Editing a nanobody against a Pseudomonas metallophosphoesterase

The target was a metallophosphoesterase from Pseudomonas, possibly one domain of the full protein.

Target sequence: MADEVGAKAKIESASPVHCDIRAVPGLMKILIYSDLHNEFDRFQPPPVDVDLVVLAGDIDLLTRGVRWANESFDCPVIYCCGNHELYKGHIDRTLDKMKAAAGSHVRVMENEILIQGHVRFLVSTAWTDFTGTGDVVAASSVCAREMTDFRVIRAGENYRRLRPSDLIEKNRVTRDFLTRELATPFAGKTIVVNHHCPIPEAAGNDQEGHVSAAYFNRWHNLLAQADGWIFGHTHHAIDDYFGQCRLISNPRGYPSEITGFDPYKIVEF

Starting nanobody, numbered sequentially along the chain: QVQLVESGGGLVQPGRSLRLSCAASGYTVRYYSMAWYRQAPGKQRELVASIFILDDTDYADSVKGRFTISRDNGKNTVYLQMNSLKPEDTAVYYCNVRTKGYWGQGTQVTVSS

Modelled complex:
């Protein structure tokens, strides 16, 4: 069933993007999207010829982004959750439901590794530990009060509201995962996929005061050990180098928002 | 350029109502958490009401049950309906895009007999 060439002929949505595996020897072509926010306006990917798709979070709520990915692509897809996937859901249990909804070519990953060809992907949402602005107590307090995340995401056995301390623990687990895996030798290229931004220099500085601590980490040392680092969340497109690491974000953002989004964002590793 | 323009303030008697409006440009109110703050002379600015992305709301204890925050996404406007006004509600009221630090210039509400 591979005749999905009529991308604009169907009424409900475009046919899946057909991925052509005629790769240039030694390089992998990767399509990168984040922050598509299909919950506000459904995105239809243009037809592109790539080996793999990376979705760096905030695609849609709950399982809807995974179901969209199942339909939209026929090549391997890495799906990293953002904070919006968890809206009206549960920090742990929604991930399980998303994994269950994934088609055979779509991988929903958290603190997990995918090796394909010469590329090793290290995938995790990341979150932050709220230390990035120098006062974790102040940052935790203001973020808990001001951000939708702490009102609409549930946690724990009793489905209580999410707390900053839950995210600090998630961040610690991810930092330990990345530290261990980046220190492990690999003969090919290592690409990290996060939702949250790894360094403040890439965050765009759109947040007031201590709220900024919810948007970036200070993982310069980890970033220096990767060949690529893909992320979202900031709604500011970037494709630049920090040392040897290619740092990439291609966020669509909210309807009418100007982020620098490129629907043809293809990179080679 | 982000602009927030508050209106609807005035002088009213205790027990009466006012509706404040905050018209936004440069930001789409549907996608952001919005808030009303107030500041009485000689006092710190205080949070009055918040509306979050999925229209969840929150209120200061001093206004709960009397004030209602809402928005009209079509007009790109946030409202504060203030009922059963008390002299203690006298303040300049400011509209704010939460997390972003954008503020309007404020509108005066005076509750006096």

All structures and outcomes here are computed predictions, and real binding may differ.

The F52Q variant was dropped, with weaker binding predicted. In the binder's CDR2, Phe52 had rested against the target's Glu146, Met147 and Arg151, but with glutamine the nanobody could not be placed reliably. Even charged residues have greasy stems, and a flat ring probably covered them better than a flexible, polar side chain could.

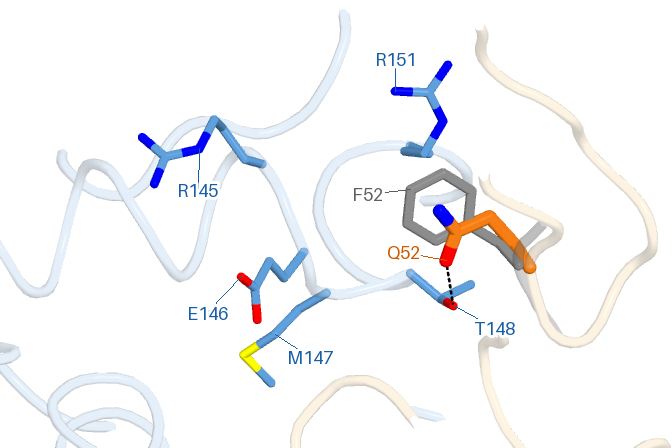
F52Q beside target residues Arg145 to Thr148 and Arg151, with the old side chain in gray, the new one in orange and the target's residues in blue. The close-ups each come from a single predicted structure, whose polar contacts are dashed; the discussion ignores those that don't recur across predictions.

With G101L, engagement with the target was expected to be impaired. Gly101 in CDR3 had only grazed the target's Glu208, and leucine left the binding position uncertain. So faint a contact explains little, though the loop may have had no room for a side chain here.

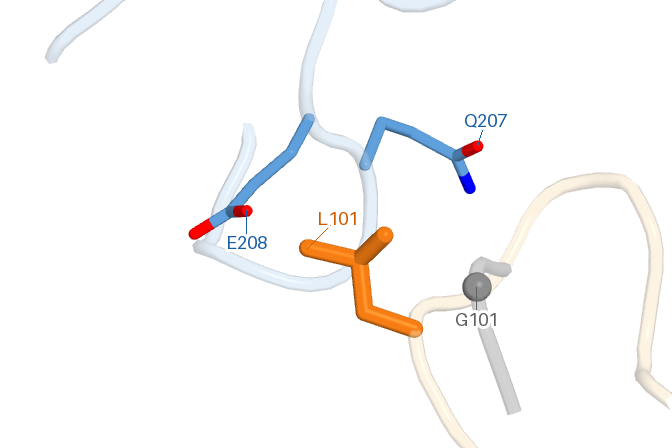
G101L with the target's Gln207 and Glu208.

Taken alone, G101P was also predicted to bind less tightly than the running best, still the starting design. Proline in place of the glycine near the target's Glu208 again gave no dependable complex. Glycine allows backbone shapes that both leucine and proline resist, which could account for both results.

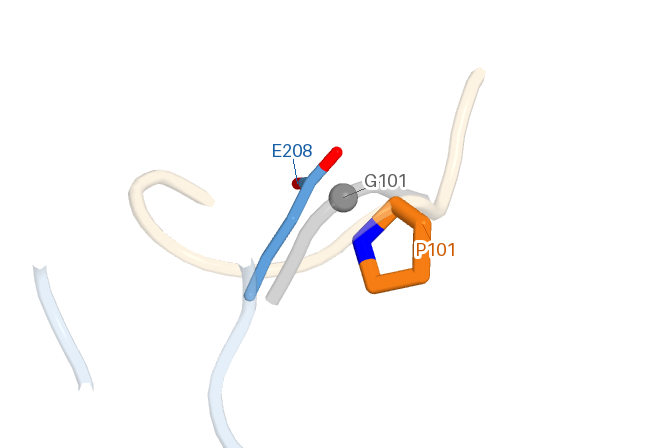
G101P with the target's Glu208.

The L54G variant was set aside as a poorer binder in the predictions. The CDR2 leucine had nestled against the target's Tyr87, Lys88 and Val152, and without it no clear binding arrangement emerged. Glycine presumably left that patch uncovered and may also have loosened the loop.

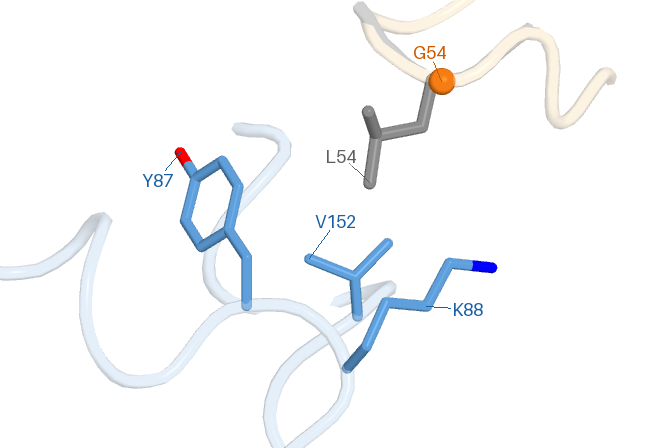
L54G laid onto the earlier design's pose, with the target's Tyr87, Lys88 and Val152.

When the binder took on Y31S, its predicted engagement suffered. Tyr31 in CDR1 had lain against the target's Phe40, Tyr254 and Pro255, while the serine version could not be positioned with any certainty. That cluster of rings likely needed a broad partner, which serine was too small to be.

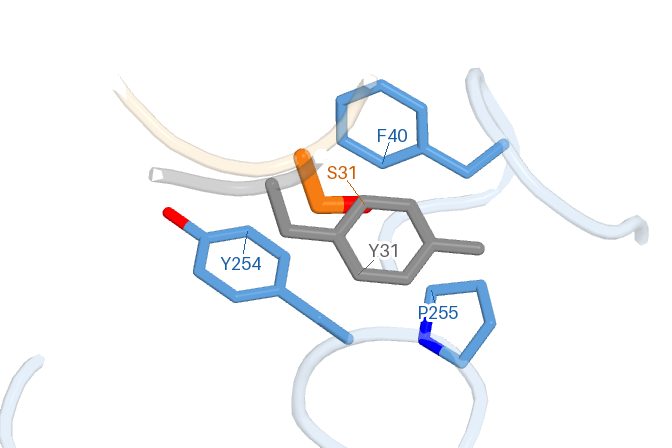
Y31S with the target's Phe40, Tyr254 and Pro255.

On its own, T99E was expected to bind more tightly, and it became the running best. Thr99 in CDR3 had touched the target's Val211 and formed hydrogen bonds with Gln207 and, backbone to backbone, Glu208. Glutamate kept Val211, reached Glu146 and Met147, and hydrogen bonded to Tyr215. The Gln207 bond was lost, as was the Glu208 link, though that reappeared in later models. The binder's Arg98 also gained a hydrogen bond to the backbone of the target's Arg145. Glutamate's length probably let it lie along nonpolar surface while presenting a polar tip to the tyrosine.

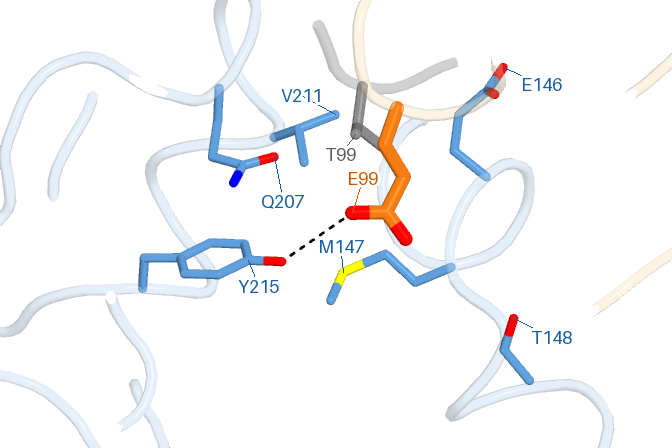
T99E with the target's Glu146, Met147, Thr148, Gln207, Val211 and Tyr215.

The I53L variant was a keeper, predicted to bind better than the T99E design. In that design, Ile53 in CDR2 only brushed the target's Phe40 and Thr148. Leucine settled against Tyr87 and Thr148, and its backbone hydrogen bonded to Thr148. Nearby, the binder's Asp56 and the backbone of Thr57 gained contacts with the target's Arg151. Moving the side chain's branch away from the backbone may have let the whole loop sit more snugly.

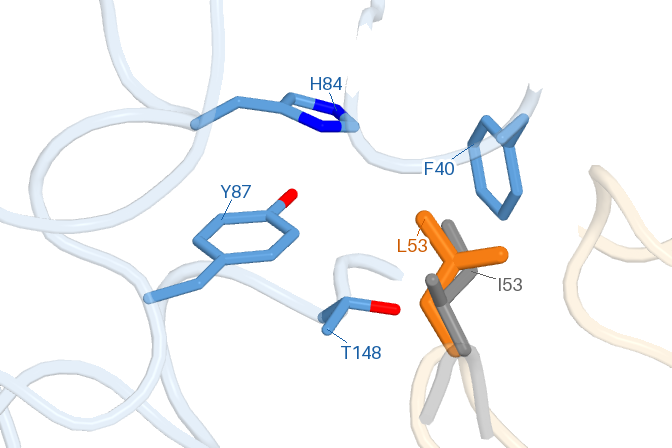
I53L with the target's Phe40, His84, Tyr87 and Thr148.

Adding S33T+D56S+T57L was expected to impair engagement severely. In CDR1, Ser33 had hydrogen bonded to the target's Thr148, whereas threonine only skimmed it and Glu146. In CDR2, Asp56 had leaned on the target's Arg151 and formed a salt bridge with it, which serine reduced to a hydrogen bond. Leu57 kept the backbone bond that Thr57 had made to that arginine. The binder's Glu99 also lost its hold on the target's Glu146 and Met147. The weakened polar contacts were plausible causes, but no single edit could be blamed.

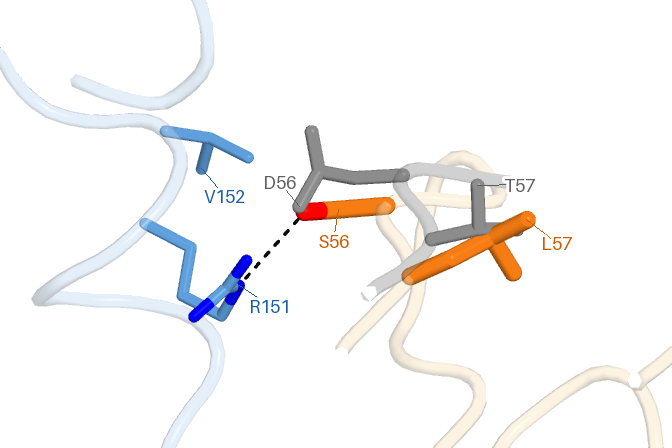
D56S+T57L with the target's Arg151 and Val152.

By itself, R98L was modelled as a tighter binder than the running best, and it joined T99E and I53L. Arg98 in CDR3 had formed a salt bridge with the target's Glu146, but it also sat near the positive charge of Arg145. Leucine stayed against Glu146 with neither the attraction nor the repulsion. The binder's Phe52 and Asp56 gained contacts with the target's Glu146 and Val152, respectively. The salt bridge may have been worth less than the cost of holding like charges together.

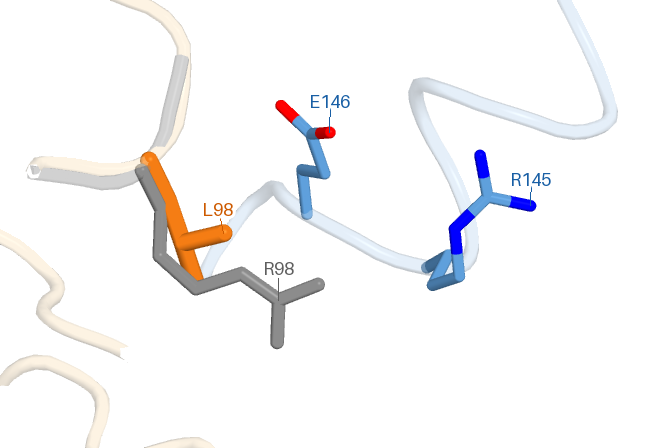
R98L with the target's Arg145 and Glu146.

The L98V variant was dropped, with far worse binding predicted. Valine touched the target's Glu146 just as leucine had, so the local contact did not explain the fall. Elsewhere, the binder's Tyr37 and Lys100 picked up the target's Glu146 and Asp206, while Leu54 lost Leu61 and Tyr87, and Asp56 no longer lay against Arg151. A shorter side chain branching close to the backbone may have shifted the nanobody at the expense of CDR2.

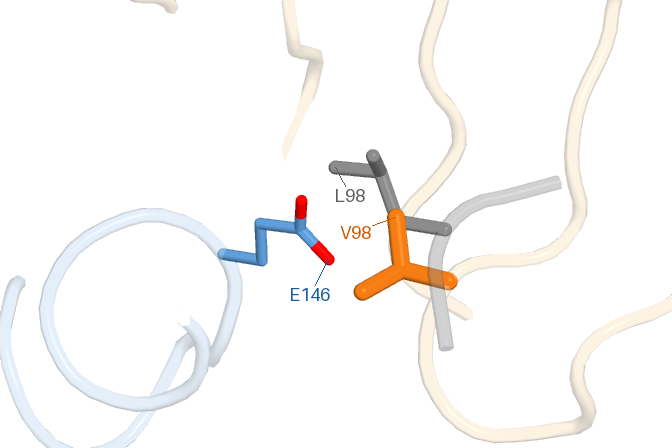
L98V with the target's Glu146.

With Y32F, engagement was expected to stay about the same, and the running best kept its tyrosine. Either ring at this CDR1 position rested on the target's Tyr254, suggesting that the hydroxyl contributed little.

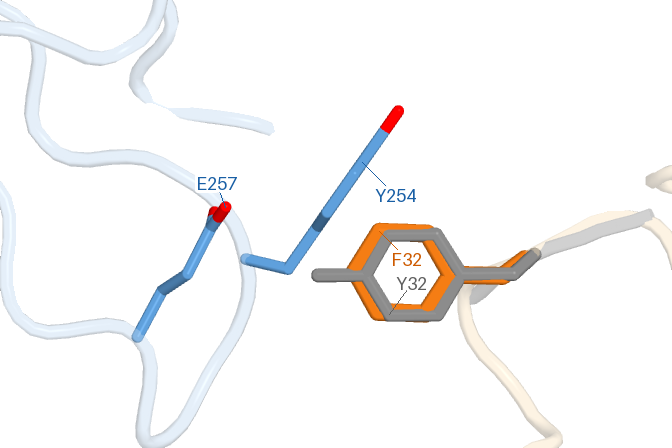
Y32F with the target's Tyr254 and Glu257.

As a single edit, F52H was predicted to bind less tightly than the running best. Phe52 now covered the target's Glu146, Met147, Thr148 and Arg151. Histidine added a hydrogen bond to Arg151 but let go of Met147. Although the binder's Leu53 gained contacts with the target's Phe40 and Tyr87, Leu54 lost Tyr87, and both the Asp56 salt bridge and the Thr57 backbone bond to Arg151 disappeared. Together with F52Q, this suggested that the site preferred a nonpolar ring to a polar side chain.

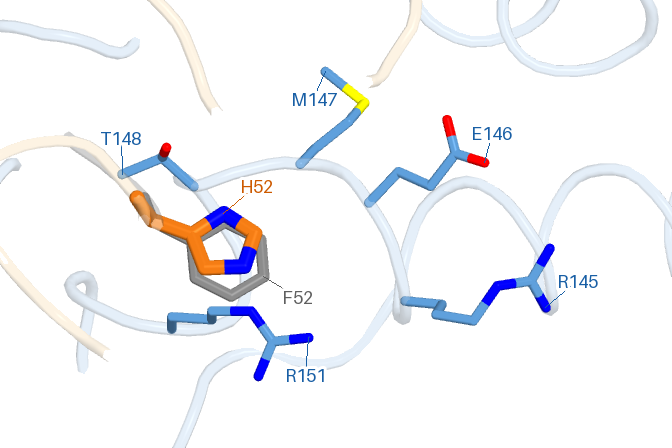
F52H with target residues Arg145 to Thr148 and Arg151.

The E99D variant was discarded, its modelled binding much worse. Glu99 had touched the target's Met147 and Val211, hydrogen bonded to Tyr215, and used its backbone to bond with Glu146 and Glu208. Aspartate retained only Val211, and the binder's Asp56 also slipped off the target's Val152. With the charge unchanged and the side chain a carbon shorter, reach was the likely problem.

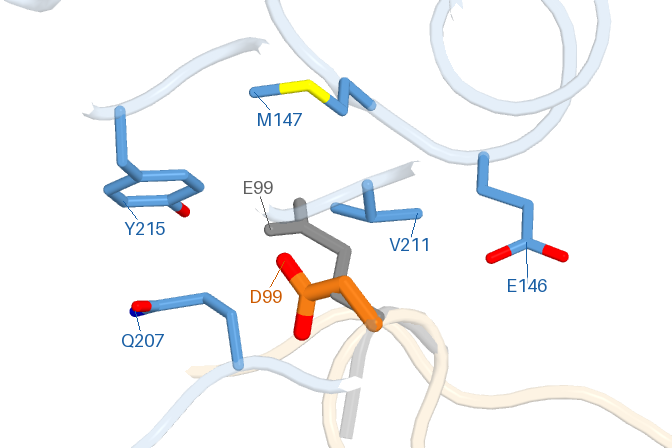
E99D with the target's Glu146, Met147, Gln207, Val211 and Tyr215.

Introducing L53Y was expected to weaken engagement. In the running best, Leu53 contacted the target's Thr148 and bonded to it through the backbone. Tyrosine spread across Phe40, His84, Tyr87 and Thr148 and hydrogen bonded to Glu39, but the backbone bond vanished, along with the contact between the binder's Asp56 and the target's Val152. The larger ring may have propped the loop away from its preferred seat despite touching more of the target.

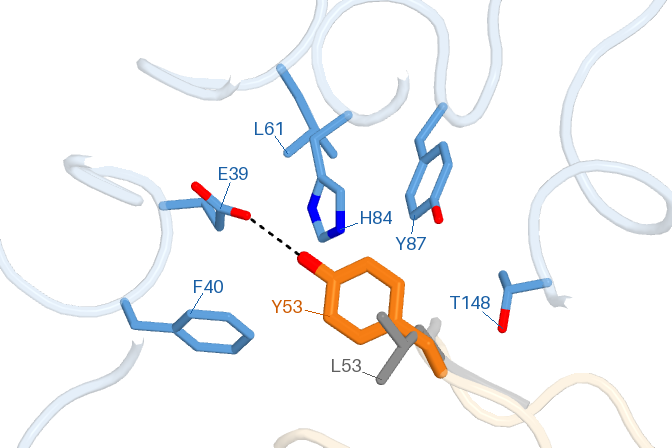
L53Y with the target's Glu39, Phe40, Leu61, His84, Tyr87 and Thr148.

Taken together, D56V+D58E+L98Q was predicted to bind more tightly, and it became the running best. Val56 stayed against the target's Arg151 but gave up aspartate's salt bridge and its contact with Val152. Glu58, also in CDR2, kept Asp58's contact and salt bridge with Arg151 and added a bridge to Arg161. Gln98 touched Glu146 as leucine had. The binder's Leu54 gained the target's Val152 and lost Leu61, and Thr57 lost its backbone bond to Arg151. A longer acid spanning both arginines was an appealing explanation, but none of these edits was tested alone.

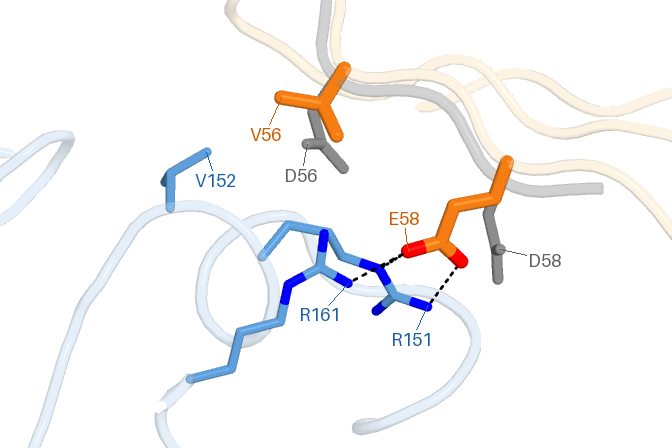
D56V+D58E with the target's Arg151, Val152 and Arg161.

The E99Y variant was passed over, with poorer binding expected. Tyrosine kept glutamate's backbone bond to the target's Glu146 and lay against Val211 and Tyr215. It lost the Met147 contact and the hydrogen bonds to Tyr215 and Glu208. Since threonine and aspartate had also fared worse than glutamate, the site seemed to want a side chain that was slender as well as long.

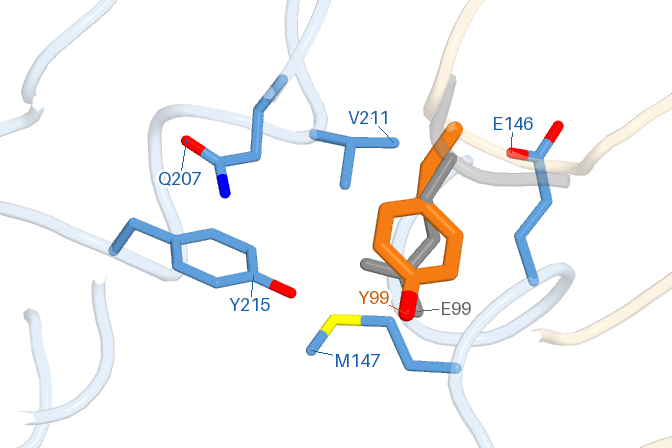
E99Y with the target's Glu146, Met147, Gln207, Val211 and Tyr215.

Once the binder took on Q98D, its predicted engagement was impaired. Aspartate touched the target's Glu146 as glutamine had, but brought a negative charge close to it, probably causing repulsion. With Arg145 and Glu146 side by side on the target, either charge at binder position 98 had an unfriendly neighbor.

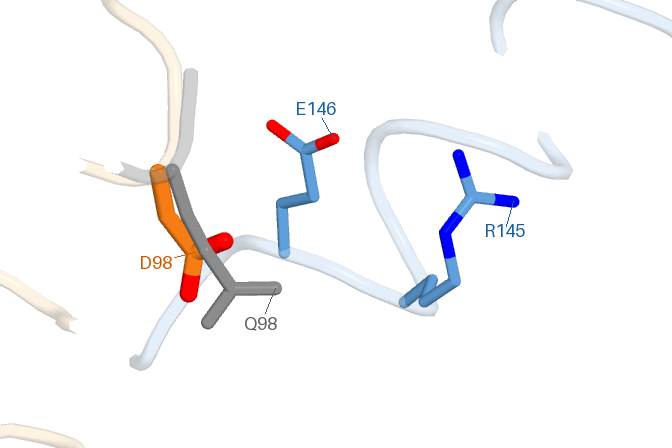
Q98D with the target's Arg145 and Glu146.

The best design overall carried I53L+D56V+D58E+R98Q+T99E relative to the start. It was predicted to bind far better than the starting nanobody, and its interface was modelled with confidence.

Final sequence: QVQLVESGGGLVQPGRSLRLSCAASGYTVRYYSMAWYRQAPGKQRELVASIFLLDVTEYADSVKGRFTISRDNGKNTVYLQMNSLKPEDTAVYYCNVQEKGYWGQGTQVTVSS

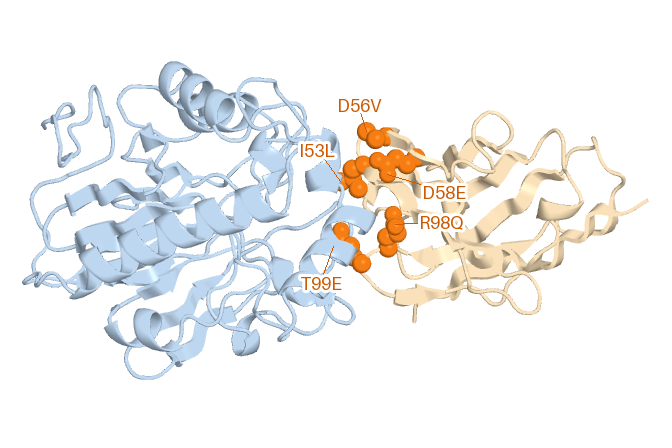
The whole final complex, with the target in pale blue, the binder in pale orange and the side chains that differ from the start as orange spheres.

For this target, the predictions favored rings in the binder's CDR1: tyrosine at 31 against the target's Phe40, Tyr254 and Pro255, and tyrosine or phenylalanine at 32 against Tyr254. In CDR2 they favored phenylalanine at 52 over the target's stretch from Glu146 to Arg151, leucine at 53 against Thr148, and leucine at 54 against Tyr87, Lys88 and Val152. Ser33 bonding to Thr148, Val56 against Arg151 and Glu58 bridging Arg151 and Arg161 belonged to the best design, though their separate contributions were untested. In CDR3 they favored an uncharged side chain of medium length at 98, such as leucine or glutamine, beside the target's Glu146, along with glutamate at 99 reaching Tyr215, and glycine at 101.

They argued against shrinking binder positions 31 or 54, a polar residue at 52, the bulk of tyrosine at 53, a charge or valine at 98, a shorter or aromatic side chain at 99, and leucine or proline at 101.